# Reading the interface of a minibinder for MqsA

Target, the antitoxin MqsA from Escherichia coli: MKCPVCHQGEMVSGIKDIPYTFRGRKTVLKGIHGLYCVHCEESIMNKEESDAFMAQVKAFRASVNAETVAPEFIVKVRKKLSLTQKEASEIFGGGVNAFSRYEKGNAQPHPSTIKLLRVLDKHPELLNEIR

Starting design, a 94-residue minibinder: GNPTPLDEIKRQLENIKKAFKILEEMGASVEDAKGDPKVLAKKYQGLVEEVAQFDSPEKLKEILEDLSKEERTEFILVLAHRIKAVEEFLRQQQ

Predicted starting complex, target first:
């Protein structure tokens, strides 16, 4: 079968490594079975192959989430606390533009800050103890 | 019976089109994208495969909401190029 993307190569059964990015973290998903284009390396997977692929995706997402927080979570907590990005950076540290970087996904807070944000998400009144 | 490779290509195209529409609704635009489409296609190869598996708008939105604004802008360009290529392929199968 001709490749539906490049229109040039033949689709051949094989095993390839596929790049994947999640929240600024990169990996290469290893040993992915499927039909691959010999010219552009585009892939087609059956259900079994897709399920195996998705298992690796889910594992990588889980490992990244265990080490990091989503920018959307940081925005949510800051707004729940009624803080500007500047105020949050002053209270939680990390430099004058820290929360701007966190909320753009360009940096992660220190692990201690992540833990504090998780506590304040559940108990926003505790902000009074640290400002 | 079992879906043929052509049936799977058509199904995945429809899922990718849904992902494209959701990105537009989130404010992403192909015109804002910067970079080489071939480099971006390789960078997002896994994400394309991921979104191609789901026909649920709710699941697709969950996946796409995890992207940064910059990533959504790059990804919508990748999807636009893929949609055009696959539609042309399918047109040639008639």

The site on the target includes an N-terminal loop (M1 to H7), a strand carrying Y20 and F22, a loop from E41 to N46, and a helix presenting F53, M54, V57 and R61. Binder helices 1 and 4 meet the two loops, helix 2 spans the middle of the site, and helix 3 reaches target F22, R23 and R61.

All structures and effects described here are model predictions, untested by experiment. Mutations always refer to the binder.

## Round 1

What does F20L+V86Y do to predicted affinity for the target?

Result: It reduces it, so the starting design stays. On helix 4, binder Y86 rests against target P4, which valine only grazed; binder position 20 makes no lasting contact either way. Elsewhere, binder E50 and Q53 lose packing against target Y20 and M54, respectively. Neither mutation can be blamed alone.

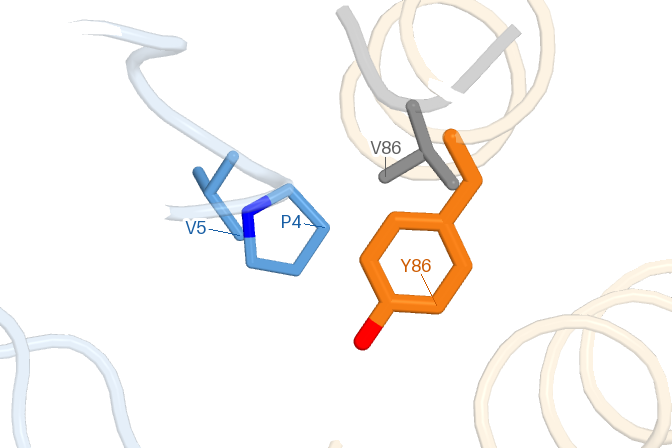
V86Y beside target P4 and V5, with the old side chain gray, the new one orange and target residues blue. These views use one predicted model apiece and draw its polar contacts as dashes; only those that persist from model to model count as bonds in the text.

## Round 2

Would F20L+G35A+F89M be preferred over the best design so far?

Result: No, the starting design is predicted to bind far better. On helix 4, binder F89 covers target K2, C3, P4 and H7, whereas methionine reaches only P4 and H7. Losing the broad ring may matter, although the other mutations, both outside the interface, could act through the fold.

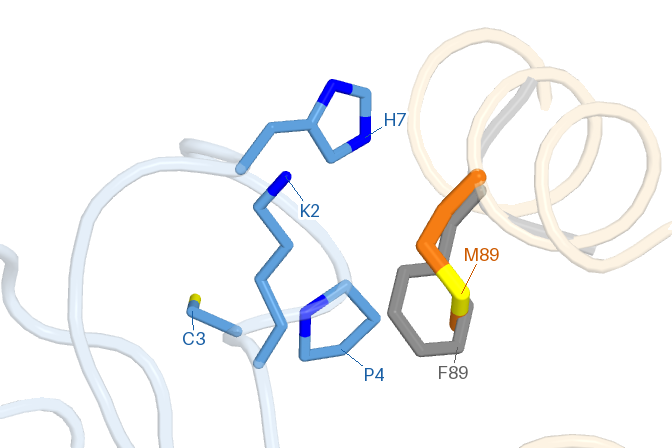
F89M with target K2, C3, P4 and H7.

## Round 3

What is the predicted binding consequence of E49K+E50Q?

Result: None. On helix 2, binder K49 replaces a like-charge pairing with a salt bridge to target E42. Binder Q50 keeps the hydrogen bond to target Y20 but gives up the salt bridge to R61. Gain and loss may cancel, and neither mutation is kept.

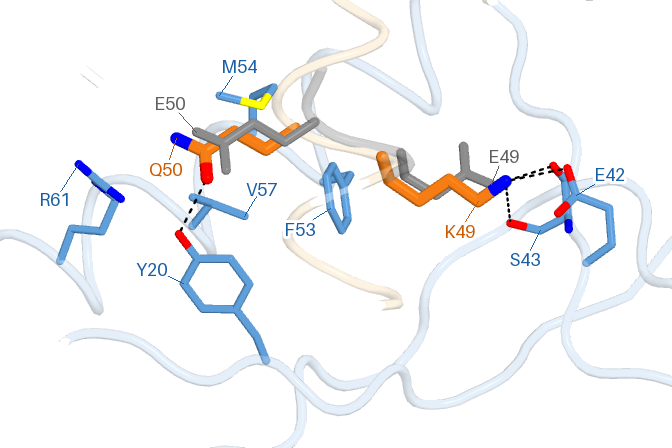
E49K+E50Q with target Y20, E42, S43 and R61 among the residues shown.

## Round 4

How does E8W+E50Y+E71S affect the computed favourability of binding?

Result: It is essentially unaffected, and the starting design stays. Binder W8, on helix 1, gains contact with target N46 and K47, while binder Y50 trades the salt bridge to target R61 for a hydrogen bond and packing. Binder S71 has no stable partner. Binder F89 loses touch with target K2 and H7, possibly offsetting the gains.

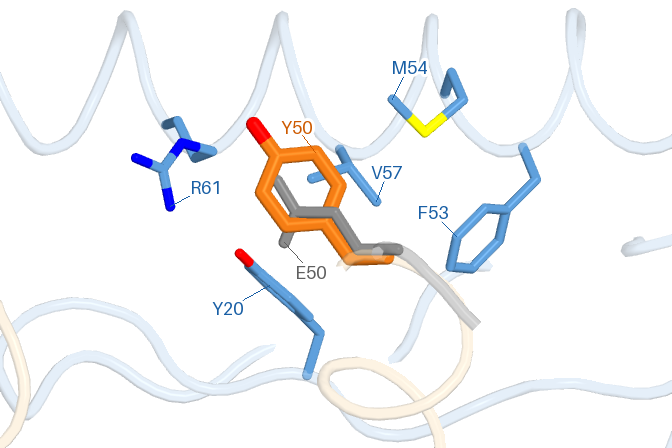
E50Y with target Y20, F53, M54, V57 and R61.

## Round 5

What happens to predicted affinity with E50W+E71A?

Result: It falls, and the pair is dropped. Binder W50 spreads across target Y20, M54, V57, K58 and R61, but makes neither glutamate's hydrogen bond nor its salt bridge. Binder position 71 loses only marginal contact. The extra bulk may be a poor substitute for polar bonds here.

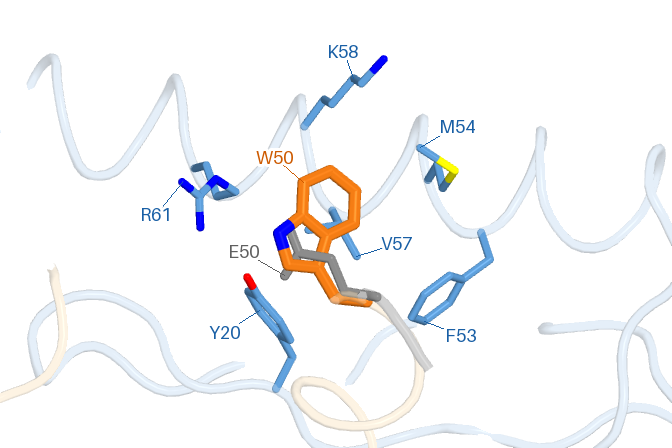
E50W with target Y20, F53, M54, V57, K58 and R61.

## Round 6

Would E49S+E50I+I63Q be preferred for engaging the target?

Result: Yes, it is predicted to bind slightly better and becomes the best design so far. Binder S49 removes a negative charge near target E42 and touches I18. Binder I50 lies against target Y20 and F53, while binder Q63, on helix 3, hydrogen-bonds to target Y20 and R61, perhaps standing in for the lost glutamate. The binder also shifts on the target, further blurring individual contributions.

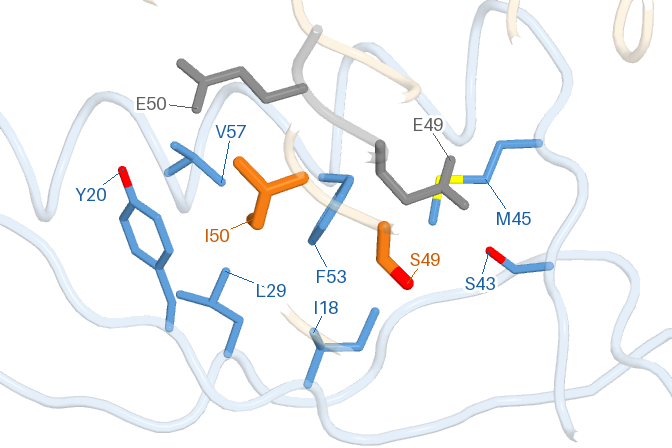
E49S+E50I with target residues including I18, Y20, S43 and F53.

## Round 7

Which word describes the predicted effect of E8M+I50E+R82E+V86Y on binding?

Result: Improvement. All four mutations carry forward. Binder E50 regains its hydrogen bond to target Y20 and salt bridge to R61, and binder M8 adds nonpolar contact with target I44. Binder Y86 lies against target P4 and V5 and hydrogen-bonds to E42. These gains apparently outweigh R82E, which turns a salt bridge with target E42 into a like-charge pairing. V86Y also appeared in the losing pair of round 1, so a group's outcome cannot be assigned to each member.

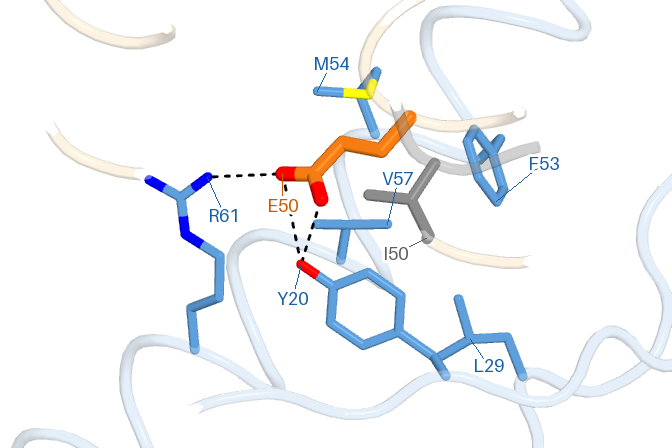
I50E with target Y20, L29, F53, M54, V57 and R61.

## Round 8

How does the modelled favourability of binding respond to S49A+Q63I?

Result: It goes up slightly, and both mutations are kept. Binder A49 touches target F53 as serine did, and a methyl group may suit that aromatic neighbour better than a hydroxyl. Binder I63 only skims target R61, where glutamine packed against it. Binder Q12 also gains contact with target I44.

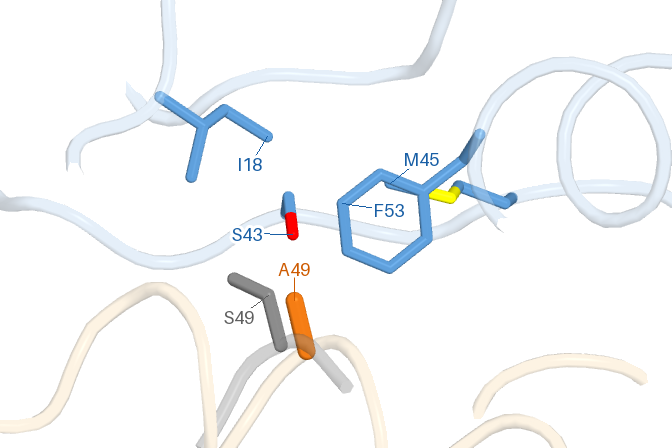
S49A with target I18, S43, M45 and F53.

## Round 9

What does Q53T+E82R+F89M do to expected affinity?

Result: It reduces it, so the round 8 design stays. On helix 2, the shorter binder T53 loses target F53, M54 and the hydrogen bond to S50. Binder M89 loses target K2, C3 and H7. Binder R82 restores the salt bridge to target E42, apparently too little to compensate.

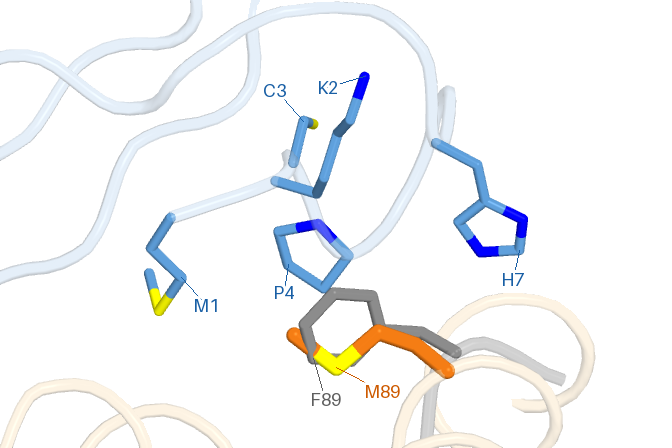
F89M with target M1, K2, C3, P4 and H7.

## Round 10

Would L6I+G46M+E65T+L67H be preferred over the best design so far?

Result: No, the round 8 design is predicted to bind better. On helix 2, binder M46 adds packing against target I18 and Y20, but binder Q45 and A49 lose theirs against target E41 and F53, respectively. A long side chain in place of glycine may crowd this stretch. The other new residues make no sustained target contact, though indirect effects remain possible.

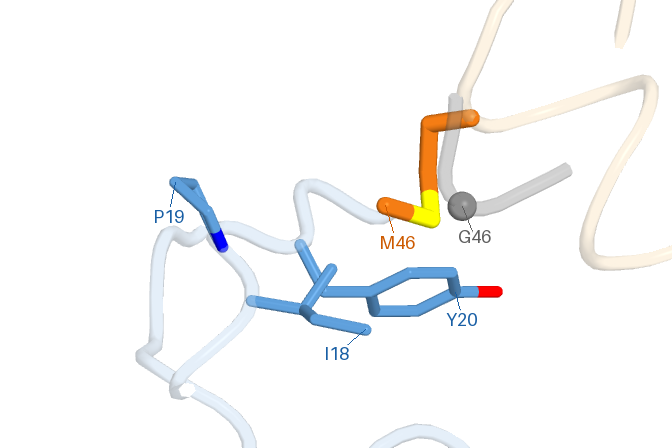
G46M with target I18, P19 and Y20.

## Round 11

What change in binding is predicted for P5L+K59E?

Result: None. Binder L5, on helix 1, adds target I44 to its contacts with M1 and L35, and binder E59, on helix 3, forms a salt bridge with target K58. Binder I9 and F89 lose some packing on the target's N-terminal loop, which may balance this. The pair is set aside.

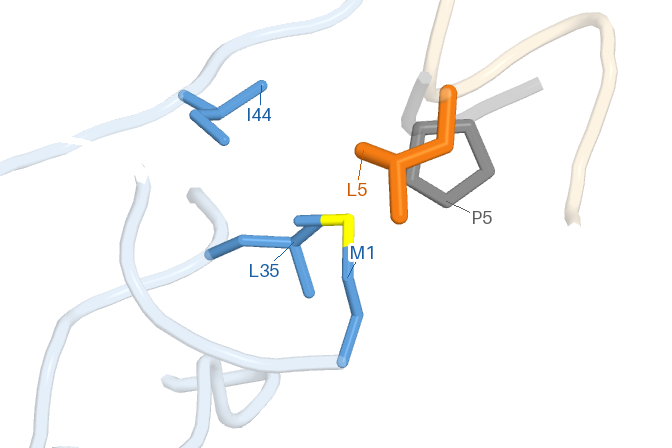
P5L with target M1, L35 and I44.

## Round 12

How is the computed favourability of binding affected by E82K+F89Y?

Result: It stays about the same, so neither mutation is kept. Binder Y89 preserves phenylalanine's contacts and adds a hydrogen bond to the backbone of target K2. Binder K82 forms a salt bridge with target E42. The contacts do not explain why these additions bring no gain.

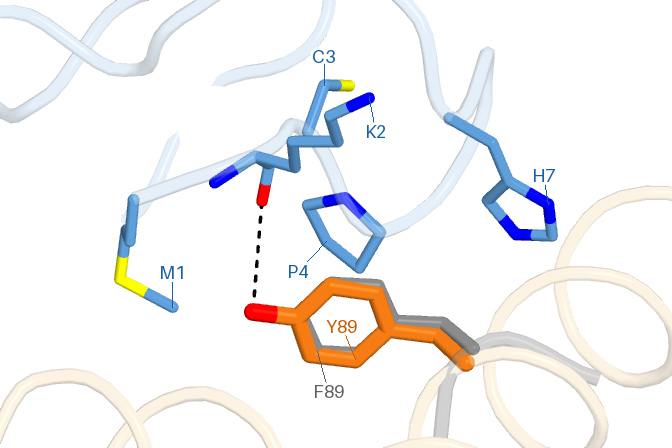
F89Y with target M1, K2, C3, P4 and H7.

## Round 13

What does I16Y+F54T do to predicted affinity?

Result: It raises it, giving a new best design so far. From helix 1, binder Y16 hydrogen-bonds to target E42, where isoleucine had no lasting contact. In the loop after helix 2, binder T54 gives up most of phenylalanine's contact with target M54. The new hydrogen bond is a plausible cause, but neither mutation is tried alone.

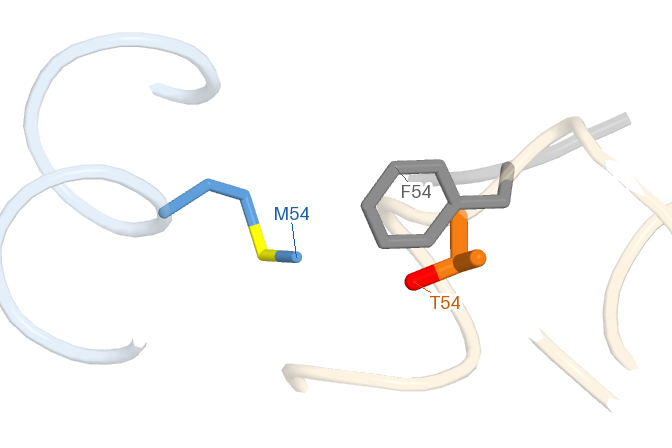
F54T with target M54.

## Round 14

Would K18M+A49K be preferred for engaging the target?

Result: No; neither design is predicted to bind better, and the round 13 design stays. Binder K49 keeps contact with target F53, touches I18, and hydrogen-bonds to S43 and the E41 backbone. Binder position 18 remains outside the interface. The cost of confining a flexible, charged side chain may offset the new bonds.

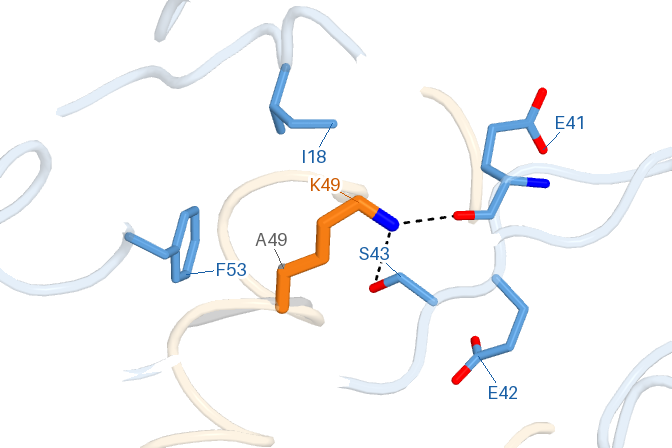
A49K with target I18, E41, E42, S43 and F53.

## What MqsA wants from a binder

The best design overall comes from round 13 and differs from the start by E8M+I16Y+E49A+F54T+R82E+V86Y. It is predicted to bind far better than the start, with a confidently modelled interface.

Final design: GNPTPLDMIKRQLENYKKAFKILEEMGASVEDAKGDPKVLAKKYQGLVAEVAQTDSPEKLKEILEDLSKEERTEFILVLAHEIKAYEEFLRQQQ

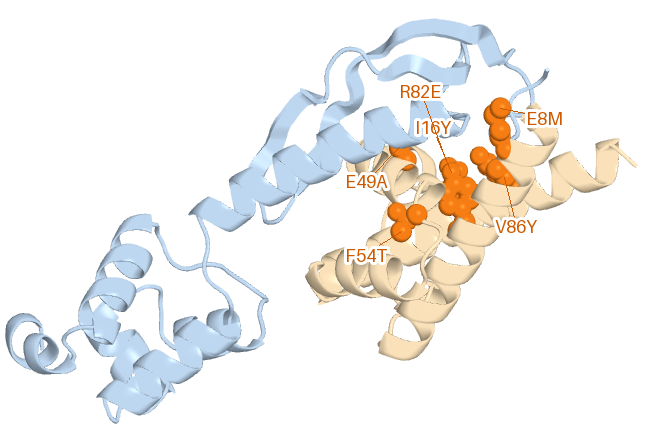
The final complex, with the target pale blue, the binder pale orange and side chains that differ from the start as orange spheres.

Mutations always come in groups here, so preferences at single positions are inferences. Over the target's N-terminal loop, the predictions favor an aromatic ring at binder position 89, either phenylalanine or tyrosine, with nonpolar binder M8 and I9 against target I44 nearby. At target E42, they favor designs with hydrogen bonds from binder Y16 and Y86; a positive charge at binder position 82 shows no clear benefit.

Across the target's strand and helix, the favored design uses binder E50 to link target Y20 and R61, binder Q53 to reach target S50, F53 and M54, and binder D66 to pair with target R23. Binder position 50 tolerates some alternatives, and alanine suffices at 49, where lysine also fits.

The predictions argue against methionine at binder positions 46 and 89, tryptophan at 50 and threonine at 53, each seen only in poorer variants. They favor preserving the aromatic cover and well-placed hydrogen bonds over simply adding bulk or salt bridges.